# Substitutions in a minibinder against a PemK/MazF family toxin

The target is a type II toxin-antitoxin system PemK/MazF family toxin from Bacillaceae.

Target sequence: MLKQGDIIMVNVNPTKGHEQAGHRPFIILSNKHYNNVSTLVIGCSISNTSSDWVFNVDLPEGMKTTGKIKTDQLRSLDLGARGYRFVESAPEEVVVECLEKLNAIVDSE

Starting binder: SEEEKERKKKIKELIEKLKELLKEIKAAINDIDKLAKLIKKVEEAQKEIDKEIDDDTDEELQKELNLVLIKTFLLQQSLPPEKLEEAMKKQ

Predicted structure:
Amino acid sequence: MLKQGDIIMVNVNPTKGHEQAGHRPFIILSNKHYNNVSTLVIGCSISNTSSDWVFNVDLPEGMKTTGKIKTDQLRSLDLGARGYRFVESAPEEVVVECLEKLNAIVDSE
Amino acid sequence: SEEEKERKKKIKELIEKLKELLKEIKAAINDIDKLAKLIKKVEEAQKEIDKEIDDDTDEELQKELNLVLIKTFLLQQSLPPEKLEEAMKKQ
Repeated sequence: MLKQGDIIMVNVNPTKGHEQAGHRPFIILSNKHYNNVSTLVIGCSISNTSSDWVFNVDLPEGMKTTGKIKTDQLRSLDLGARGYRFVESAPEEVVVECLEKLNAIVDSE
Repeated sequence: SEEEKERKKKIKELIEKLKELLKEIKAAINDIDKLAKLIKKVEEAQKEIDKEIDDDTDEELQKELNLVLIKTFLLQQSLPPEKLEEAMKKQ
């Protein structure tokens, strides 16, 4: 079962017949209680970008996944309709930073 | 295109639906059974959004959508997780 902090590779745009390519890393931010009763997971995409934008969150050195978490691009994904695979879990401090950035986005509105 | 215009209209309608559902959730904060029903409606709207949104979505519309999705997530995560899970399993 997927949990908060898990990083998955997920198929983007599968309902439009684009399943062959476009797998992207995605960090799950929804908690296990939500994940247990929902067909959705909620989280953010991870991309390789040189931007040091304040709402991007870095992944620690040495992880399998590279890139920055884009907290301004939160998605609810129907994993029942998408192909995905588990990659690894991010450390708790990464999740905490993501949640802090999300709250900051709403507070600045 | 006509398809792009229809998708944009549908996404705008779903954004307004989410905003209204968030108001209902805040008003029902002490009623776990009503919260479970409202969260199911939020999930239905989120599934429809997932079907419509892609990389070609208008950039300004994407920003508006991102904000409402973040607000929805933060509100959902503030609810009592075990009681809500139990109530949703009964739905």

All structures and binding outcomes here come from computation, and none has been measured.

## Step 1: Glu43 and Gln76 to methionine

Engineered into the starting binder, methionines in place of Glu43 and Gln76 are predicted to preserve binding. On the binder's second helix, Met43 gives up a hydrogen bond to target Ser38 but lies against Tyr34, Val37 and Leu40. On the third helix, Met76 settles against target Tyr34, which the glutamine only grazed. Added nonpolar contact may offset the lost bond. The starting design remains the baseline.

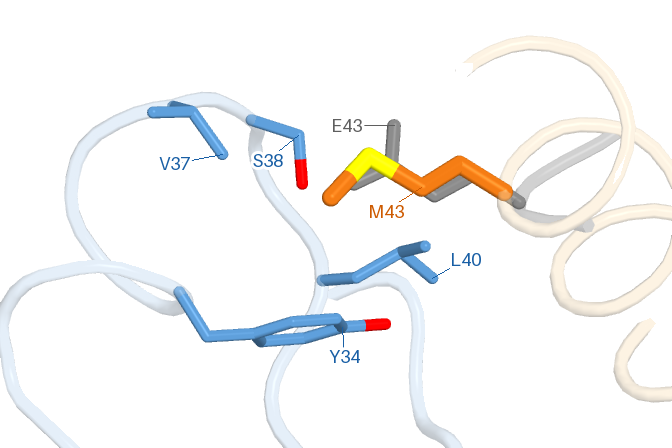
Methionine in place of Glu43 near target Tyr34, Val37, Ser38 and Leu40, with the old side chain gray, the new one orange and the target's residues blue. Dashes in these pictures mark polar contacts in a single prediction; the description keeps to bonds found in a majority of the models.

## Step 2: Gln46 to alanine, Asn66 to tyrosine

With alanine in place of Gln46 and tyrosine in place of Asn66, predicted binding improves. Ala46 loses a hydrogen bond to target Ser76 and most of its contact with Leu40. On the third helix, Tyr66 trades a hydrogen bond to the backbone of target Asp72 for broader packing across Asp72, Gln73 and Arg75. The ring is a plausible source of the gain, though binder Glu43 also picks up a hydrogen bond to target Tyr34. Both substitutions enter the baseline.

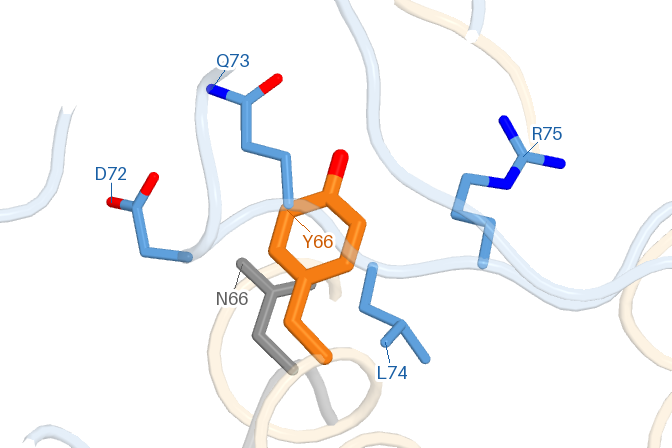
Tyrosine in place of Asn66, with target Asp72, Gln73, Leu74 and Arg75.

## Step 3: Asp56 to alanine, Glu82 to asparagine

Applied to the baseline, alanine in place of Asp56 and asparagine in place of Glu82 are neutral for predicted binding. Position 56 sits in a binder loop and makes no lasting target contact with either side chain. On the fourth helix, Asn82 hydrogen-bonds to target His33 where the glutamate rested against it, apparently an even exchange. Neither is kept.

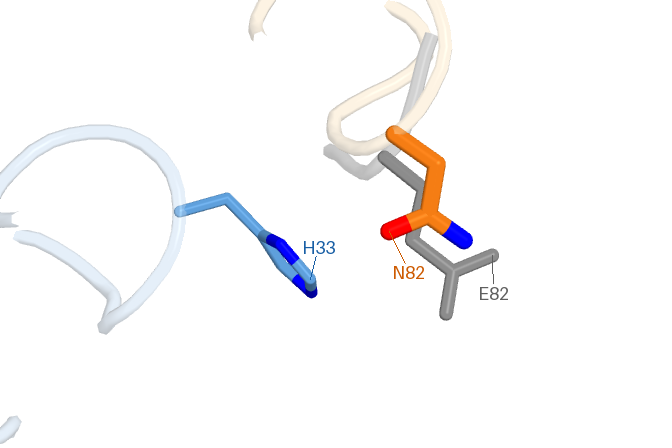
Asparagine in place of Glu82, beside target His33.

## Step 4: Leu74 to lysine, Gln76 to methionine

The computed effect of lysine in place of Leu74 and methionine in place of Gln76 is strongly detrimental. Binder Leu74, on the third helix, nestles against target Leu102, Asn103 and Val106. Lysine abandons that largely nonpolar patch for a salt bridge with Asp107. Since Met76, again against target Tyr34, was tolerated in step 1, the lost leucine packing is the likelier cause. The baseline stands.

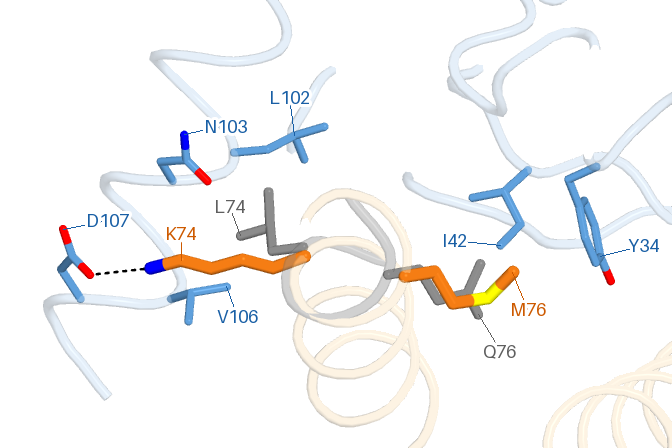
Lysine in place of Leu74 and methionine in place of Gln76, with target Tyr34, Ile42, Leu102, Asn103, Val106 and Asp107.

## Step 5: Asp56 to glutamate, Pro81 to arginine

Introducing glutamate in place of Asp56 and arginine in place of Pro81 preserves modelled binding. Glu56 stays clear of the target. Arg81, on the fourth helix, retains the proline's contact with target His33 and reaches Tyr34, while binder Glu43 loses its hold on that tyrosine. These shifts may cancel, and the pair is set aside.

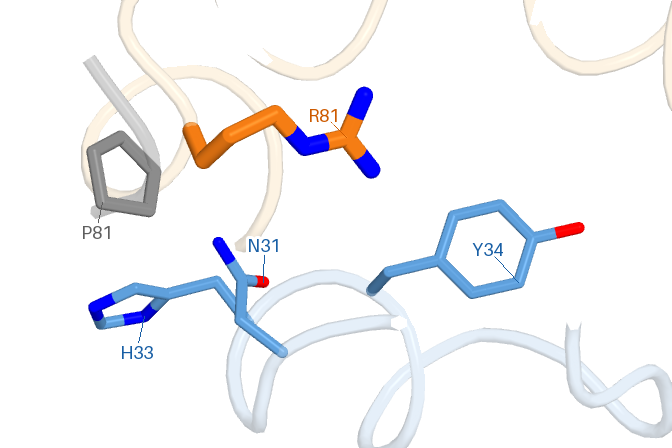
Arginine in place of Pro81, with target Asn31, His33 and Tyr34.

## Step 6: Ala46 to lysine, Tyr66 to histidine

With lysine in place of Ala46 and histidine in place of Tyr66, predicted binding holds steady. Lys46 restores packing against target Leu40 and Ser76 and hydrogen-bonds to Tyr34. His66 covers the same target residues as the tyrosine and adds a hydrogen bond to the backbone of target Leu74. A smaller polar ring seems acceptable here, at least alongside Lys46. The baseline is unchanged.

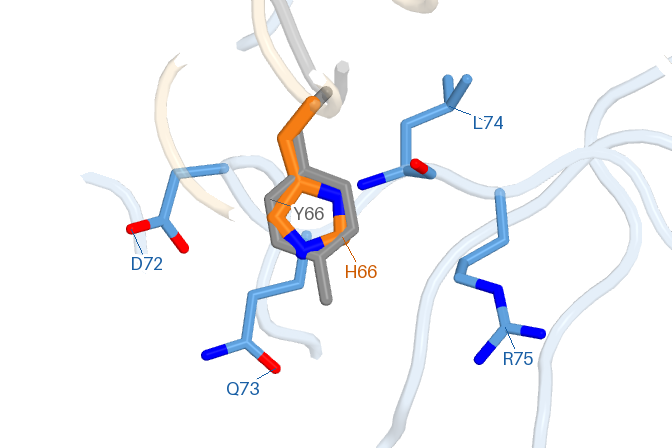
Histidine in place of Tyr66, with target Asp72, Gln73, Leu74 and Arg75.

## Step 7: Leu74 to glutamine, Glu85 to histidine

Glutamine in place of Leu74 and histidine in place of Glu85 strongly disfavor binding in the prediction. Gln74 replaces the leucine's packing with hydrogen bonds to the backbone of target Leu102 and Ile105. On the fourth helix, Glu85 hydrogen-bonded to target His33 and Asn36; histidine bonds to the His33 backbone and still touches Val37, but loses Asn36. Either change could be costly, and both are dropped.

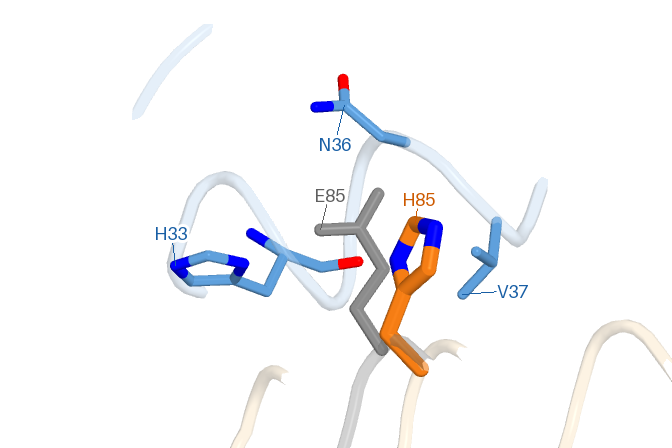
Histidine in place of Glu85, with target His33, Asn36 and Val37.

## Step 8: Glu43 and Glu85 to aspartate

The predicted effect of aspartates in place of Glu43 and Glu85 is detrimental. Each keeps its charge and loses a methylene group. Asp43 still hydrogen-bonds to target Tyr34 and Ser38 and touches Leu40, whereas Asp85 loses the bonds to His33 and Asn36. This suggests that position 85 needs reach as well as charge. The baseline keeps both glutamates.

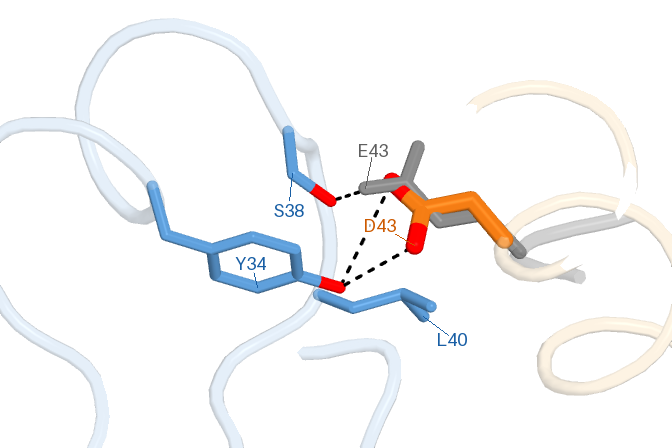
Aspartate in place of Glu43, with target Tyr34, Ser38 and Leu40.

## Step 9: Tyr66 to phenylalanine, Glu82 to aspartate

Built into the baseline, phenylalanine in place of Tyr66 and aspartate in place of Glu82 loosen predicted binding. Phe66 meets the same target residues as tyrosine, while Asp82 scarcely reaches target His33. The cost could lie in that weakened contact or in removing a hydroxyl beside a polar surface; this pair cannot separate them. Neither is retained.

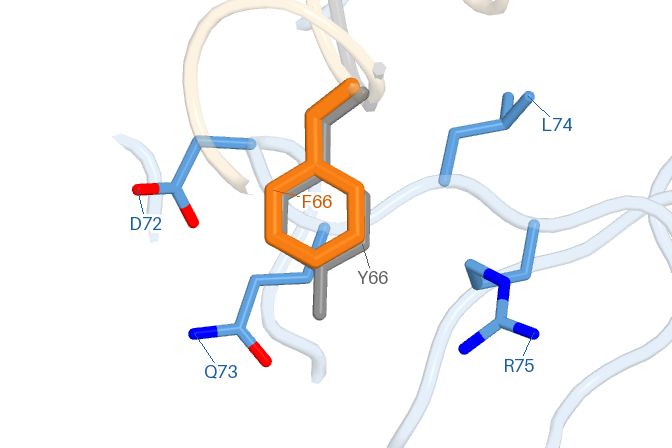
Phenylalanine in place of Tyr66, with target Asp72, Gln73, Leu74 and Arg75.

## Step 10: Glu43 to aspartate, Leu67 to phenylalanine

With aspartate in place of Glu43 and phenylalanine in place of Leu67, computed binding holds steady. Asp43 again reproduces the glutamate's contacts, which supports tracing the loss in step 8 to Asp85. On the third helix, Phe67 keeps the leucine's contact with target Glu109 and adds Ile105, without evident benefit. The baseline stays as it is.

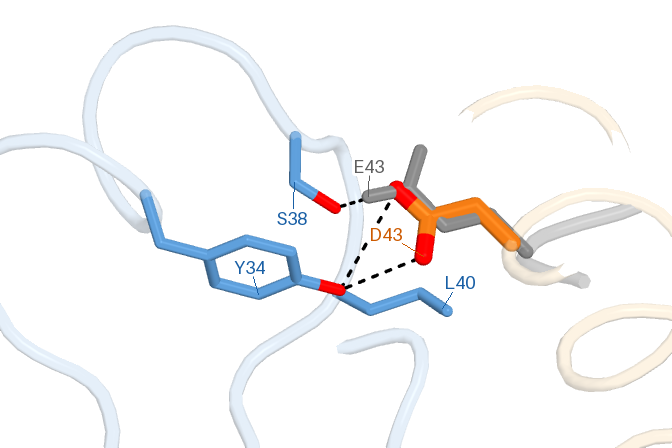
Aspartate in place of Glu43, beside target Tyr34, Ser38 and Leu40.

## Step 11: Lys47 to histidine, Glu85 to asparagine

Applied together, histidine in place of Lys47 and asparagine in place of Glu85 are predicted to disfavor binding. His47, on the second helix, keeps the lysine's hydrogen bond to target Thr39 and its packing against Leu40 and Asp78, though it is probably less charged. Asn85 retains only target Val37, so the missing bonds to His33 and Asn36 are the more visible explanation. Both are discarded.

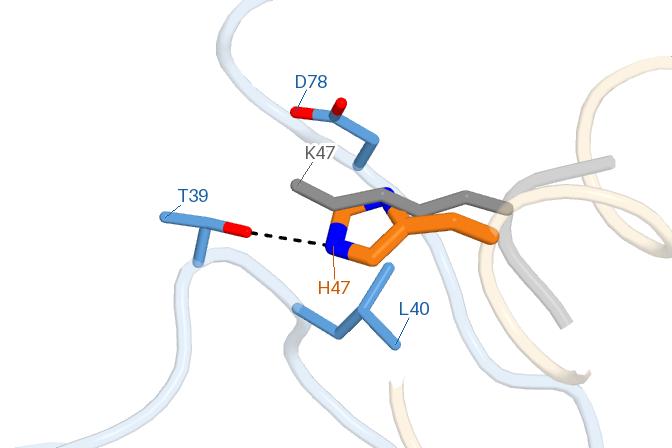
Histidine in place of Lys47, with target Thr39, Leu40 and Asp78.

## Step 12: Asp56 to glutamate, Phe73 to valine

The modelled effect of glutamate in place of Asp56 and valine in place of Phe73 is severely detrimental. Phe73 extends from the third helix into a hydrophobic pocket formed by target Leu29, Ile42, Leu74, Leu99 and Leu102. Valine reaches only Ile42 and Leu74 of that lining. Glu56 makes no lasting contact and was tolerated in step 5, so the underfilled pocket is very likely responsible. The baseline stands.

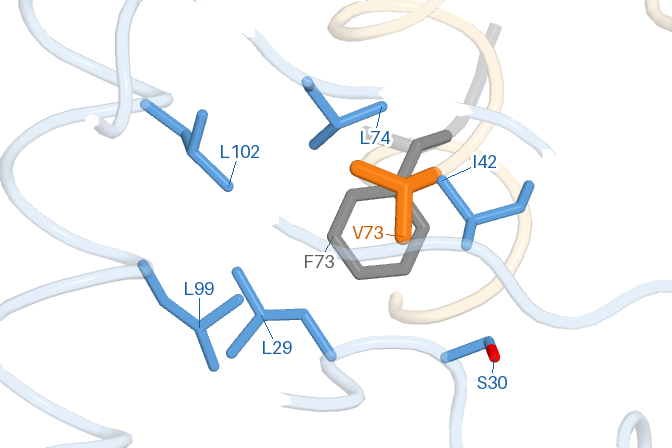
Valine in place of Phe73, with target Leu29, Ser30, Ile42, Leu74, Leu99 and Leu102.

## Step 13: Lys47 to glutamate, Leu74 to glycine

Glutamate in place of Lys47 and glycine in place of Leu74 loosen binding in the model. Glu47 loses the hydrogen bond to target Thr39 and brings negative charge close to Asp78. Gly74 leaves the target's Leu102 and Val106 patch nearly untouched. The penalty is smaller than with lysine or glutamine at 74, perhaps because a gap costs less than a polar group there, though the accompanying substitutions differ. Neither is carried forward.

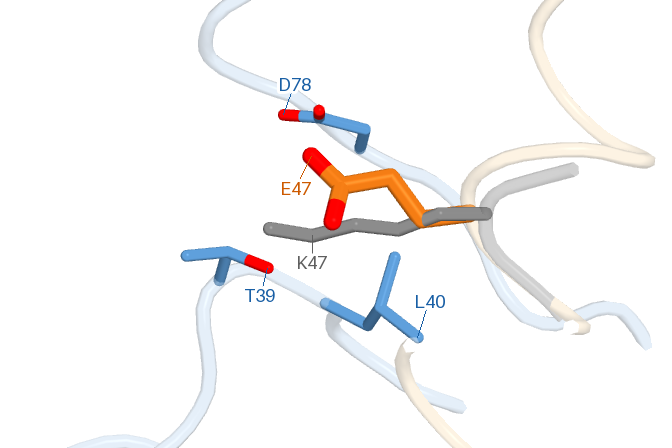
Glutamate in place of Lys47, with target Thr39, Leu40 and Asp78.

## Step 14: Tyr66 to leucine, Glu85 to asparagine

With leucine in place of Tyr66 and asparagine in place of Glu85, predicted binding weakens sharply. Leu66 touches target Asp72, Gln73 and Leu74 but misses Arg75, and Asn85 only brushes His33, Asn36 and Val37. The drop exceeds that in step 11, which also had Asn85, suggesting that leucine is a poor stand-in for the ring. The baseline is unchanged.

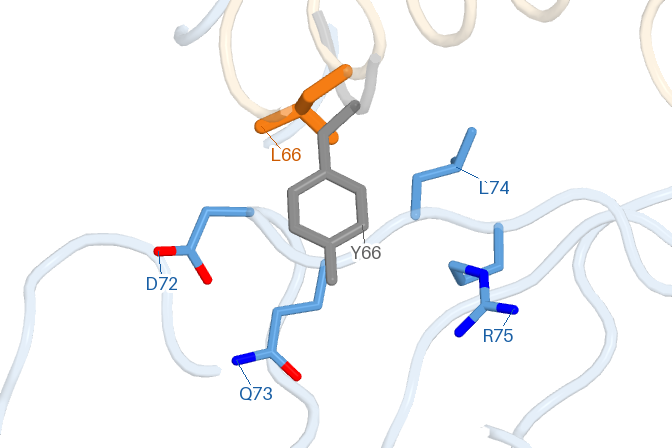
Leucine in place of Tyr66, with target Asp72, Gln73, Leu74 and Arg75.

## Step 15: Gln77 to alanine, Glu85 to arginine

Applied to the baseline, alanine in place of Gln77 and arginine in place of Glu85 disfavor computed binding. Gln77, on the third helix, only skims target residues such as Asn31, and alanine gives up that light contact. Arg85 still hydrogen-bonds to target His33 but loses Asn36 and Val37, so length alone seems insufficient at 85. Both are left behind.

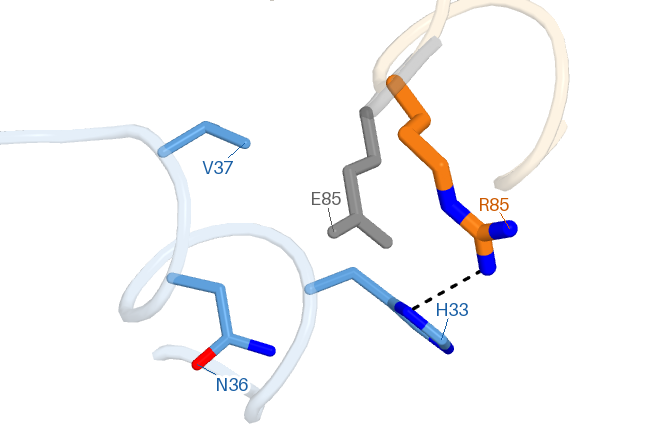
Arginine in place of Glu85, with target His33, Asn36 and Val37.

## Step 16: Glu43 to aspartate, Asp56 to glutamine

The predicted effect of aspartate in place of Glu43 and glutamine in place of Asp56 is favorable. Asp43 keeps the glutamate's contacts with target Tyr34, Ser38 and Leu40, and Gln56 has no lasting contact, so these contacts do not explain the gain. Binder Asp50 does shift from target Leu77 and the Asp78 backbone toward Arg75 and the Ser76 backbone, which may contribute. Both substitutions join the baseline.

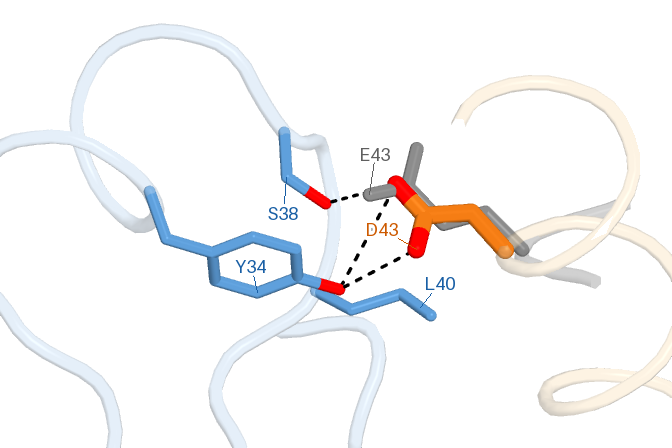
Aspartate in place of Glu43, near target Tyr34, Ser38 and Leu40.

## Step 17: Ile53 to lysine, Leu67 to phenylalanine

Engineered into the baseline, lysine in place of Ile53 and phenylalanine in place of Leu67 greatly loosen predicted binding. Ile53, on the second helix, rests against target Arg75; lysine puts a positive charge beside it, and binder Asp50 loses its packing on that arginine. Phe67 touches target Ile105 and Glu109 as in step 10, where it was tolerated, so charge repulsion is the likelier cause. Neither is kept.

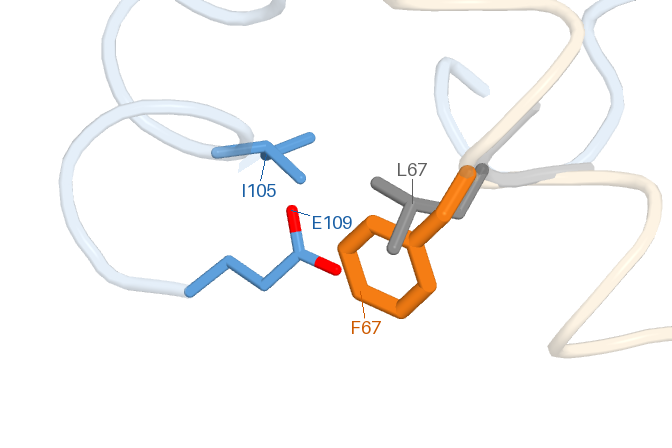
Phenylalanine in place of Leu67, with target Ile105 and Glu109.

## The final design

The best design overall comes from step 16. It carries Asp43, Ala46, Gln56 and Tyr66, and is predicted to bind better than the starting design.

Final binder: SEEEKERKKKIKELIEKLKELLKEIKAAINDIDKLAKLIKKVDEAAKEIDKEIDDQTDEELQKELYLVLIKTFLLQQSLPPEKLEEAMKKQ

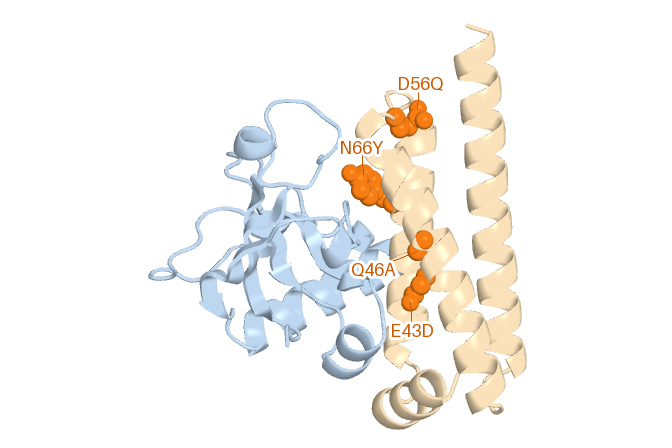
The final complex, with the target pale blue, the binder pale orange and the side chains that differ from the start as orange spheres.

## What this target wants from a binder

The predictions favor a hydrophobic center on the binder's third helix: a large aromatic at 73 for the pocket between target Leu29 and Leu99, and leucine at 74 against Leu102 and Val106. Ile70 packs alongside, though it was never varied. At 66, a polar ring, tyrosine or histidine, appears best suited to the surface around target Gln73.

On the fourth helix, they favor glutamate at 85, which bonds to both target His33 and Asn36. On the second, they favor aspartate at 43 facing target Tyr34 and Ser38, lysine at 47 beside Asp78, and isoleucine at 53 against Arg75, which forms salt bridges with binder Asp50 and Asp54. Positions 46, 56 and 81 look more permissive.

Because substitutions came in pairs, individual preferences are inferences. The predictions argue against shrinking Phe73, making Leu74 polar or removing its side chain, replacing Glu85, and placing like charges beside target Arg75 or Asp78.